Engineer: How does a helical minibinder grip a stretch of strands rich in serine and threonine, small polar residues that water already satisfies? That is the problem posed by the HYR domain of mouse Sushi, von Willebrand factor type A, EGF and pentraxin domain-containing protein 1.

The target is: VEPPVIDWCRSPPPIQVVEKEHPASWDEPQFSDNSGAELVITSSHTQGDMFPHGETVVWYTATDPSGNNRTCDIHIVIKG

The 75-residue starting binder is: SSSEAAAELLIEDFEEKIERELSREERREAEGILRNMRRAIRRLAAKGASRKVISAIFRGLEEVVEEFLREFRGS

Backbone model:
């Protein structure tokens, strides 16, 4: 059984703000499975979470019903 | 339901392992993914997924968390 495939995974451009923390949003990574099985998507952060200045990695993982997984990293950069 | 009960047992076992094996910093770093993992497994069980499917997905998620921690420690 083949693991999920990453169809799309891109980090958004850096955000420049003066606040200590700022919400970020991004286009969620897209995964697919060649068998057509339903995937469970989990992530380390949620859309609209507050992020500090600097770089934070948002980790997305797709898991199929066989237990195979595929991970994609999104880099959120907040500049000030 | 029996699927939901199975999910809870799997979560409890894994959380005991995490508390035993992770430093405070590692737990803080992984807190988001662990929270999302619990939510995903519970949601799947609530939708009526079989215990076999829940167990298989949970094992895959455990591997993802362990890989994340290895990269954290090794980078």
């Amino acid at each position: 059984v083949e693991p999920p495939v990453i169809d799309w995974c891109r980090s958004p451009p850096p955000i420049q703000v003066v606040e200590k923390e700022h919400p970020a949003s991004w286009d969620e990574p897209q995964f697919s499975d060649n068998s057509g099985a339903e995937l469970v998507i989990t992530s380390s952060h949620t859309q609209g979470d507050m992020f500090p200045h600097g770089e934070t990695v948002v980790w997305y993982t797709a898991t199929d019903p066989s237990g195979n997984n595929r991970t994609c990293d999104i880099h959120i950069v907040i500049k000030g | 339901s029996s699927s939901e009960a199975a999910a809870e047992l799997l979560i409890e076992d894994f959380e005991e392992k995490i508390e035993r094996e992770l430093s405070r910093e590692e737990r803080r770093e992984a807190e988001g993914i662990l929270r999302n993992m619990r939510r995903a497994i519970r949601r799947l069980a609530a939708k009526g997924a079989s215990r076999k499917v829940i167990s298989a997905i949970f094992r895959g998620l455990e591997e993802v968390v362990e890989e994340f921690l290895r990269e954290f420690r090794g980078s």

Analyst: That binder, our first incumbent, has no reliable predicted placement on the target. All structures and outcomes here are computed, not measured.

Engineer: What's the effect of V65E, in helix 3?

Analyst: Neutral, as predicted. Valine or glutamate, the binder has no dependable pose, so the incumbent stays.

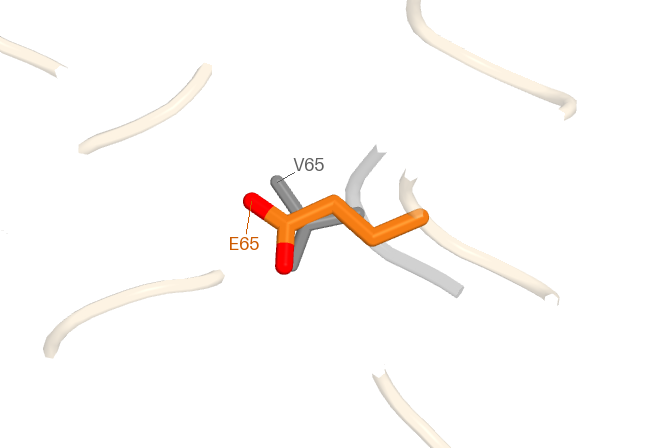
V65E, with the old binder overlaid on the new pose and no target residue near enough to draw; close-ups show old side chains gray, new ones orange and target residues blue. The close-ups each come from a single predicted structure, whose polar contacts are dashed; a bond that most other predictions lack is treated as absent in the text.

Engineer: Do G60T, L61F and E71R, all in helix 3, give better affinity than the incumbent has?

Analyst: No, predicted affinity is equally poor. Added bulk and a reversed charge leave the placement uncertain, and none is kept.

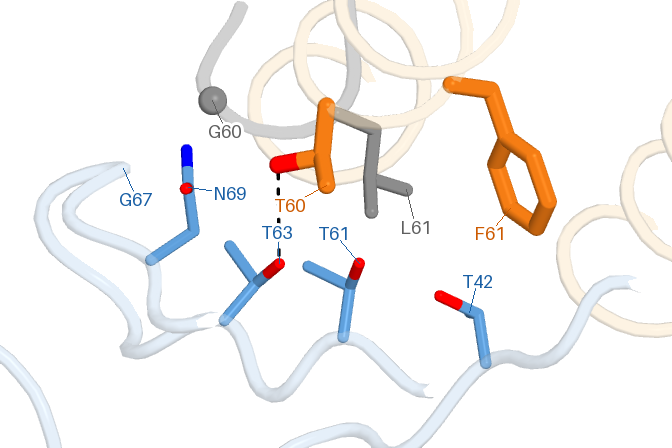
G60T and L61F with target T42, T61, T63, G67 and N69.

Engineer: How would G60H and F68Y, on the same helix, change engagement?

Analyst: They leave modelled engagement unchanged. There are still no trustworthy contacts to interpret.

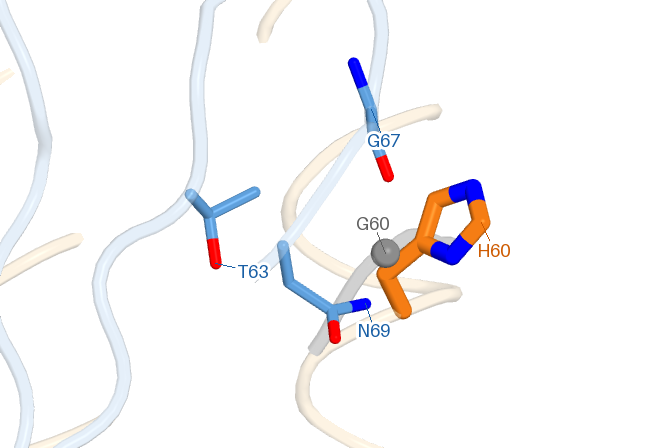
G60H with target T63, G67 and N69.

Engineer: Rate I57A, also in helix 3: helps, hurts or neutral?

Analyst: Neutral in the prediction. Trimming the isoleucine settles no pose, and the starting design remains the incumbent.

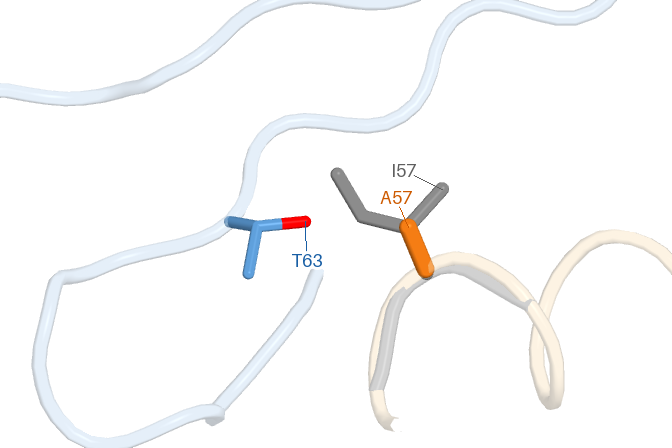
I57A with target T63, the old binder overlaid on the new pose.

Engineer: Is the variant with I41L, E63D and E71R better, worse or the same?

Analyst: Slightly better in predicted binding, and it becomes the incumbent. A pose now emerges. Binder R71 lies against target W59 and forms a salt bridge with target D73, plausibly because arginine suits both an aromatic ring and a carboxylate. Binder D63 only grazes target N69, and L41, in helix 2, makes no consistent contact. This trial cannot apportion the credit.

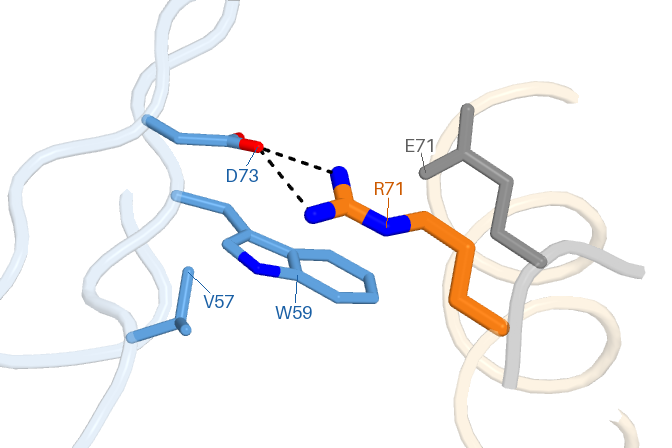
E71R with target V57, W59 and D73.

Engineer: What's the effect of G32L with I57V?

Analyst: Positive, by prediction, and both carry forward. In helix 2, glycine 32 only skims target S43 and S44, whereas leucine rests against target H45. At binder position 57, isoleucine packs against target V40, T63, D64 and P65, which valine merely brushes. The leucine's added surface may outweigh that looser fit, but neither substitution is tested alone.

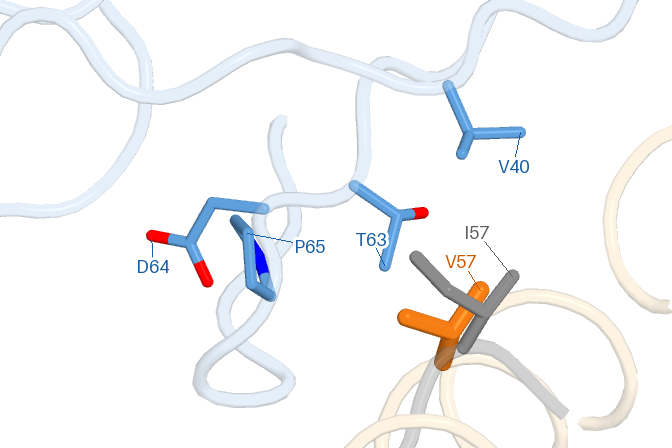
I57V with target V40, T63, D64 and P65.

Engineer: Do G60T and L61F improve affinity on this incumbent?

Analyst: Yes, predicted affinity is far better, and both are kept. Glycine 60 hardly reaches target N69, while threonine sits against target T61 and N69. Phenylalanine 61 covers target T42, as leucine does, and adds S43. The pose also shifts: binder L32 reaches target D49, and binder R35 gains a hydrogen bond to target T46 and a salt bridge with D49. Binder K47 loses its bridge to target E38, and binder V64 leaves target T61.

The larger side chains probably fill space over the target's short ones. The same pair with E71R does nothing for the starting design, so its benefit appears to depend on the other substitutions now present.

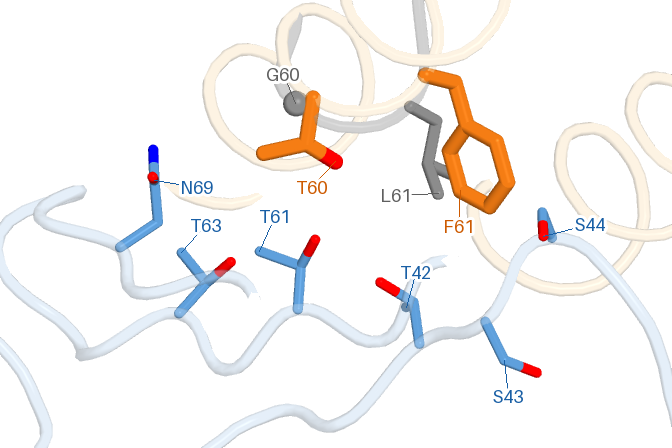
G60T and L61F with target T42, S43, S44, T61, T63 and N69, the old binder overlaid on the new pose.

Engineer: How would N36L and A56N change engagement?

Analyst: They greatly weaken predicted engagement, leaving no reliable pose. In the incumbent's helix 2, N36 hydrogen-bonds to target T46 and the backbone of target S43 and H45, which a leucine side chain cannot do. In helix 3, A56 fits against target G67, where asparagine may be too large. Either could be responsible.

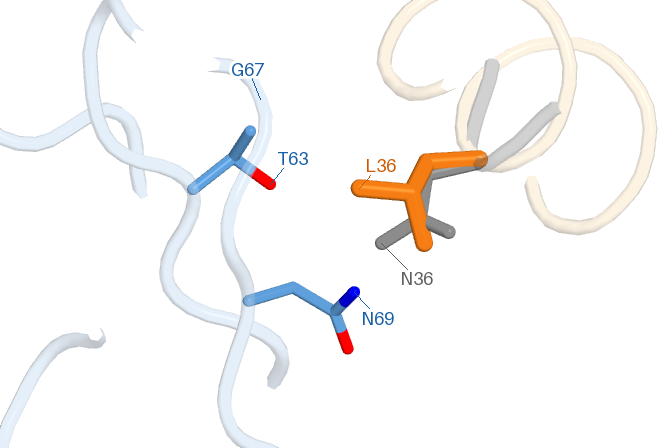
N36L with target T63, G67 and N69, the old binder overlaid on the new pose.

Engineer: Rate L32S, K52Q and E67V together.

Analyst: They hurt predicted binding badly. Serine 32 trades leucine's packing against target H45 and D49 for a hydrogen bond to D49. In helix 3, glutamine 52 loses lysine's contact with target S66, and valine 67 scarcely reaches target W59, which glutamate lies against. Binder R35 also loses its links to target T46 and D49. The new hydrogen bond seems poor compensation.

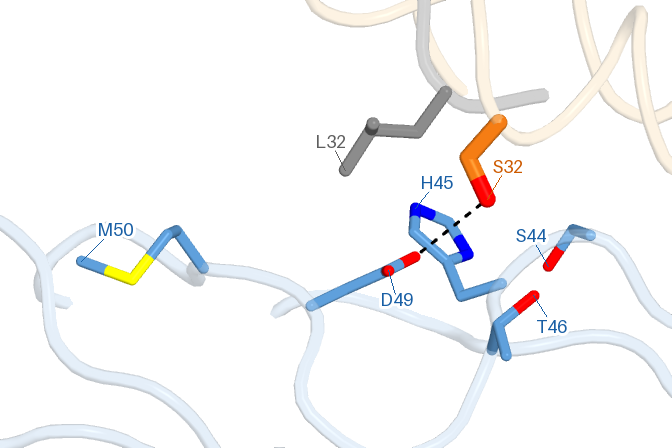
L32S with target S44, H45, T46, D49 and M50.

Engineer: Is V64I with R71E better, worse or the same?

Analyst: Far worse, as modelled, so the incumbent stays. In helix 3, isoleucine 64 keeps valine's contact with target W59 and adds target S44. Glutamate 71 only grazes target V57, where arginine packs, and binder R35 again loses target T46 and D49. An acid near target D73 may be unfavorable, though this trial alone cannot separate the substitutions.

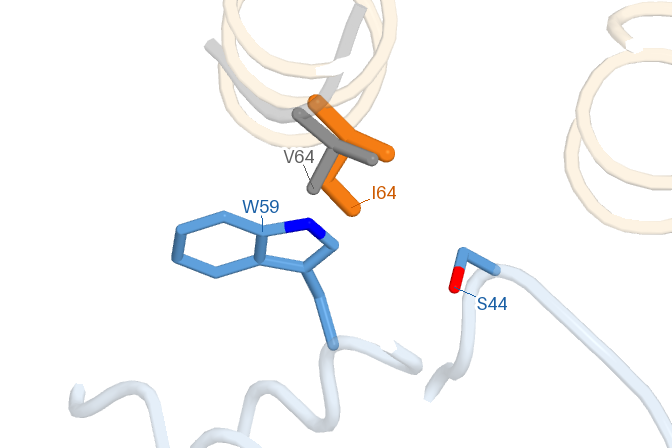
V64I with target S44 and W59.

Engineer: What's the effect of V64I alone?

Analyst: Slightly positive in the prediction, and it joins the incumbent. Both side chains lean on target W59, so the extra carbon may just improve the fit. This points to R71E as the cause of the previous trial's drop.

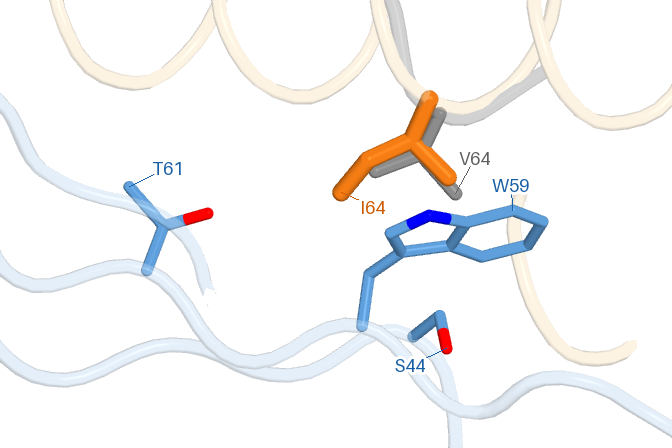
V64I with target S44, W59 and T61.

Engineer: Do L32P and R71E give better affinity?

Analyst: No, far poorer predicted affinity. In this incumbent, R71 lies against target V57 and W59 and bridges to target D73; glutamate loses the bridge and most of that packing. Proline 32 keeps target H45 but loses D49, and may distort helix 2, where R35 lets go of target T46 and N36 of target H45.

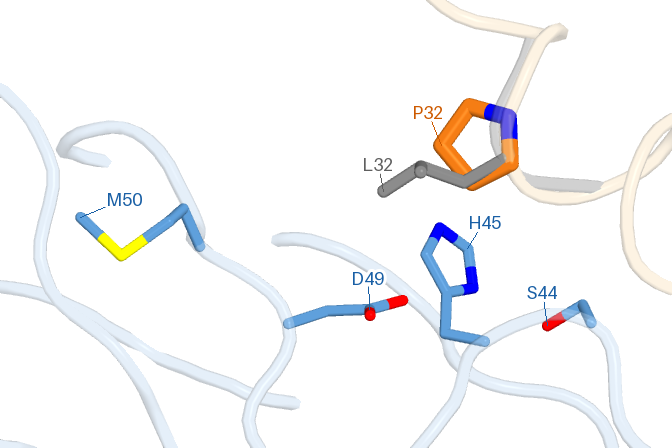
L32P with target S44, H45, D49 and M50.

Engineer: How would E19R, R24P and R51E change engagement?

Analyst: They leave computed engagement about unchanged and are not kept. These positions, in helices 1, 2 and 3 respectively, have no lasting target contact before or after, which probably explains the tolerance. Binder R71 slips off target W59 at no evident cost.

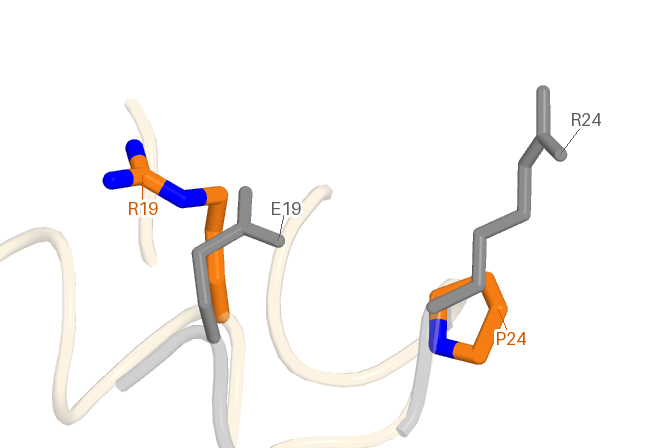
E19R and R24P, with no target residue near enough to draw.

Engineer: Rate A6F in helix 1 with A30V in helix 2.

Analyst: The pair hurts predicted binding, although neither position holds a target contact before or after. Elsewhere, binder T60 loses target N69 and binder R71 loses target W59, while binder I33 gains target H45 and binder I64 gains target S44. The contacts don't clearly explain the drop; extra bulk may disturb how the helices pack.

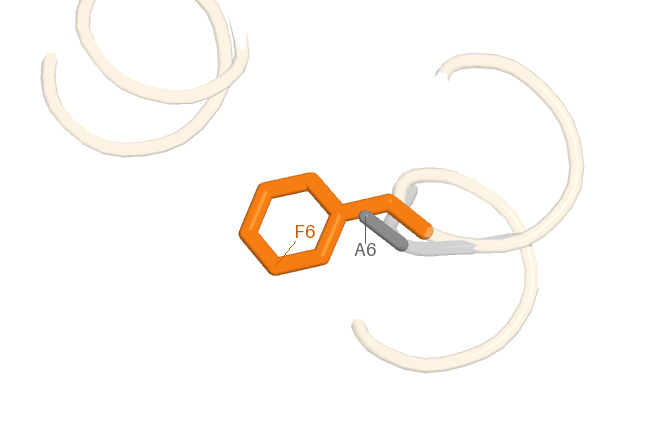
A6F, with no target residue near enough to draw.

Engineer: Is the variant with T60G, F61L and R71E better, worse or the same?

Analyst: Far worse by prediction, with no settled pose. Restoring these starting residues removes threonine from target T61 and N69, phenylalanine from target T42 and S43, and arginine from target V57, W59 and D73. That fits the earlier trials, without showing each one's share.

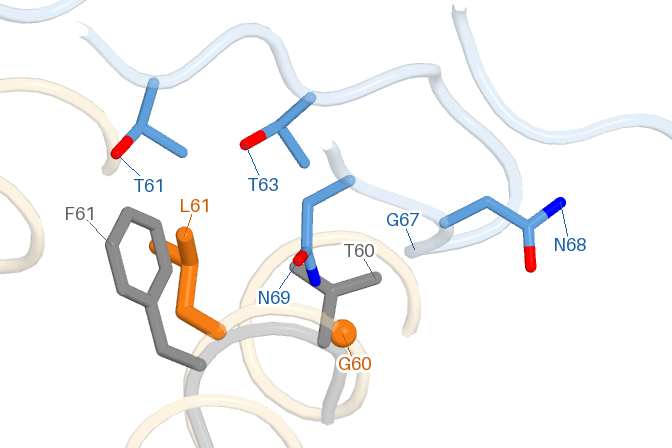
T60G and F61L with target T61, T63, G67, N68 and N69, the old binder overlaid on the new pose.

Engineer: What's the effect of L44K with R71N?

Analyst: Strongly negative in the model, and the placement becomes uncertain. In helix 2, L44 rests on target V40, a nonpolar contact that probably suits lysine poorly. Asparagine 71 lacks arginine's reach and its charge for target D73. Both may contribute.

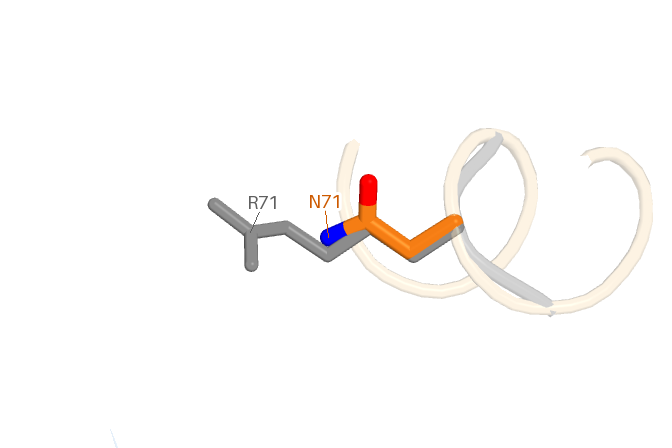
R71N, with the old binder overlaid on the new pose and no target residue near enough to draw.

Engineer: Do N36Q, A56Q and E67D give better affinity?

Analyst: No, expected affinity is far poorer, and no dependable pose remains. Glutamine 36 keeps the amide but may overshoot asparagine's partners, target S43, H45 and T46. Glutamine 56 may crowd target G67, and aspartate 67 may fall short of target W59. Binder positions 36 and 56 again change together, so their roles stay entangled.

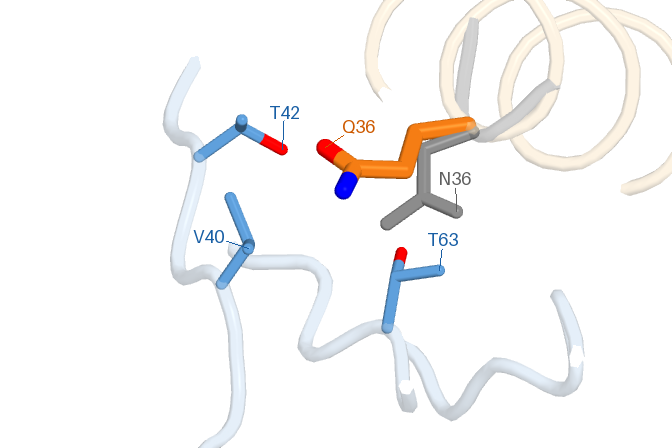
N36Q with target V40, T42 and T63, the old binder overlaid on the new pose.

Engineer: How would L44Y and K52L change engagement?

Analyst: They weaken predicted engagement. Binder position 44 still meets target V40, position 52 still meets target S66, and binder I33 and A40 even gain contacts, so the contacts don't explain the decline.

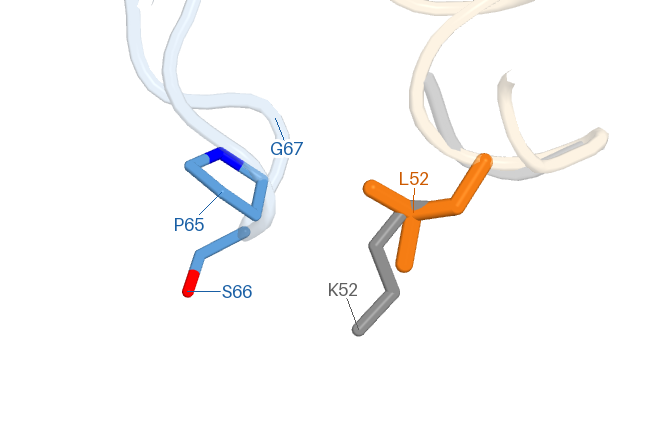
K52L with target P65, S66 and G67.

Engineer: Which design is best overall?

Analyst: The incumbent carrying G32L, I41L, I57V, G60T, L61F, E63D, V64I and E71R. It is predicted to bind far better than the start, with a confidently modelled interface.

Its sequence is: SSSEAAAELLIEDFEEKIERELSREERREAELILRNMRRALRRLAAKGASRKVISAVFRTFEDIVEEFLRRFRGS

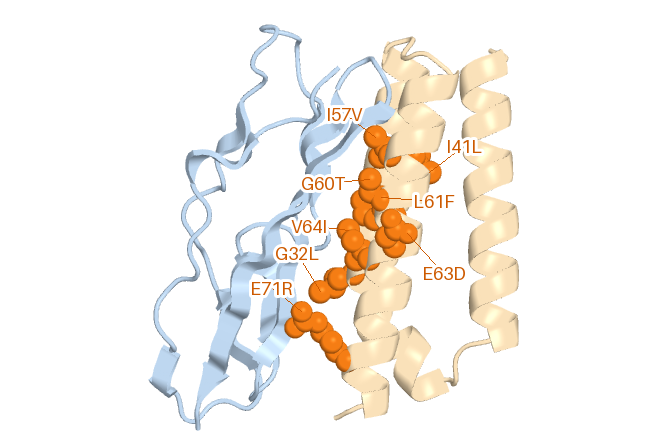
The final complex, with the target pale blue, the binder pale orange and side chains that differ from the start as orange spheres.

Engineer: What does this target want from a binder?

Analyst: The predictions favor helices 2 and 3 laid across the strands, combining close packing with well-placed polar partners. On helix 2, they favor leucine at 32 against target H45 and D49, arginine at 35 for target T46 and D49, a short amide at 36 for the target's backbone, and leucine at 44 over target V40.

On helix 3, they favor a small residue at 56 opposite target G67, threonine at 60 against target T61 and N69, and an aromatic ring at 61 over target T42 and S43. Binder I64, E67, F68 and R71 gather around target W59, with the arginine also pairing with target D73.

Most of these preferences are inferred from contacts and grouped substitutions. The clearest thing to avoid is glutamate at binder position 71. The predictions also disfavor variants that put serine or proline at 32, replace N36 while enlarging A56, put lysine or tyrosine at 44, or add bulk at 6 and 30, away from the interface.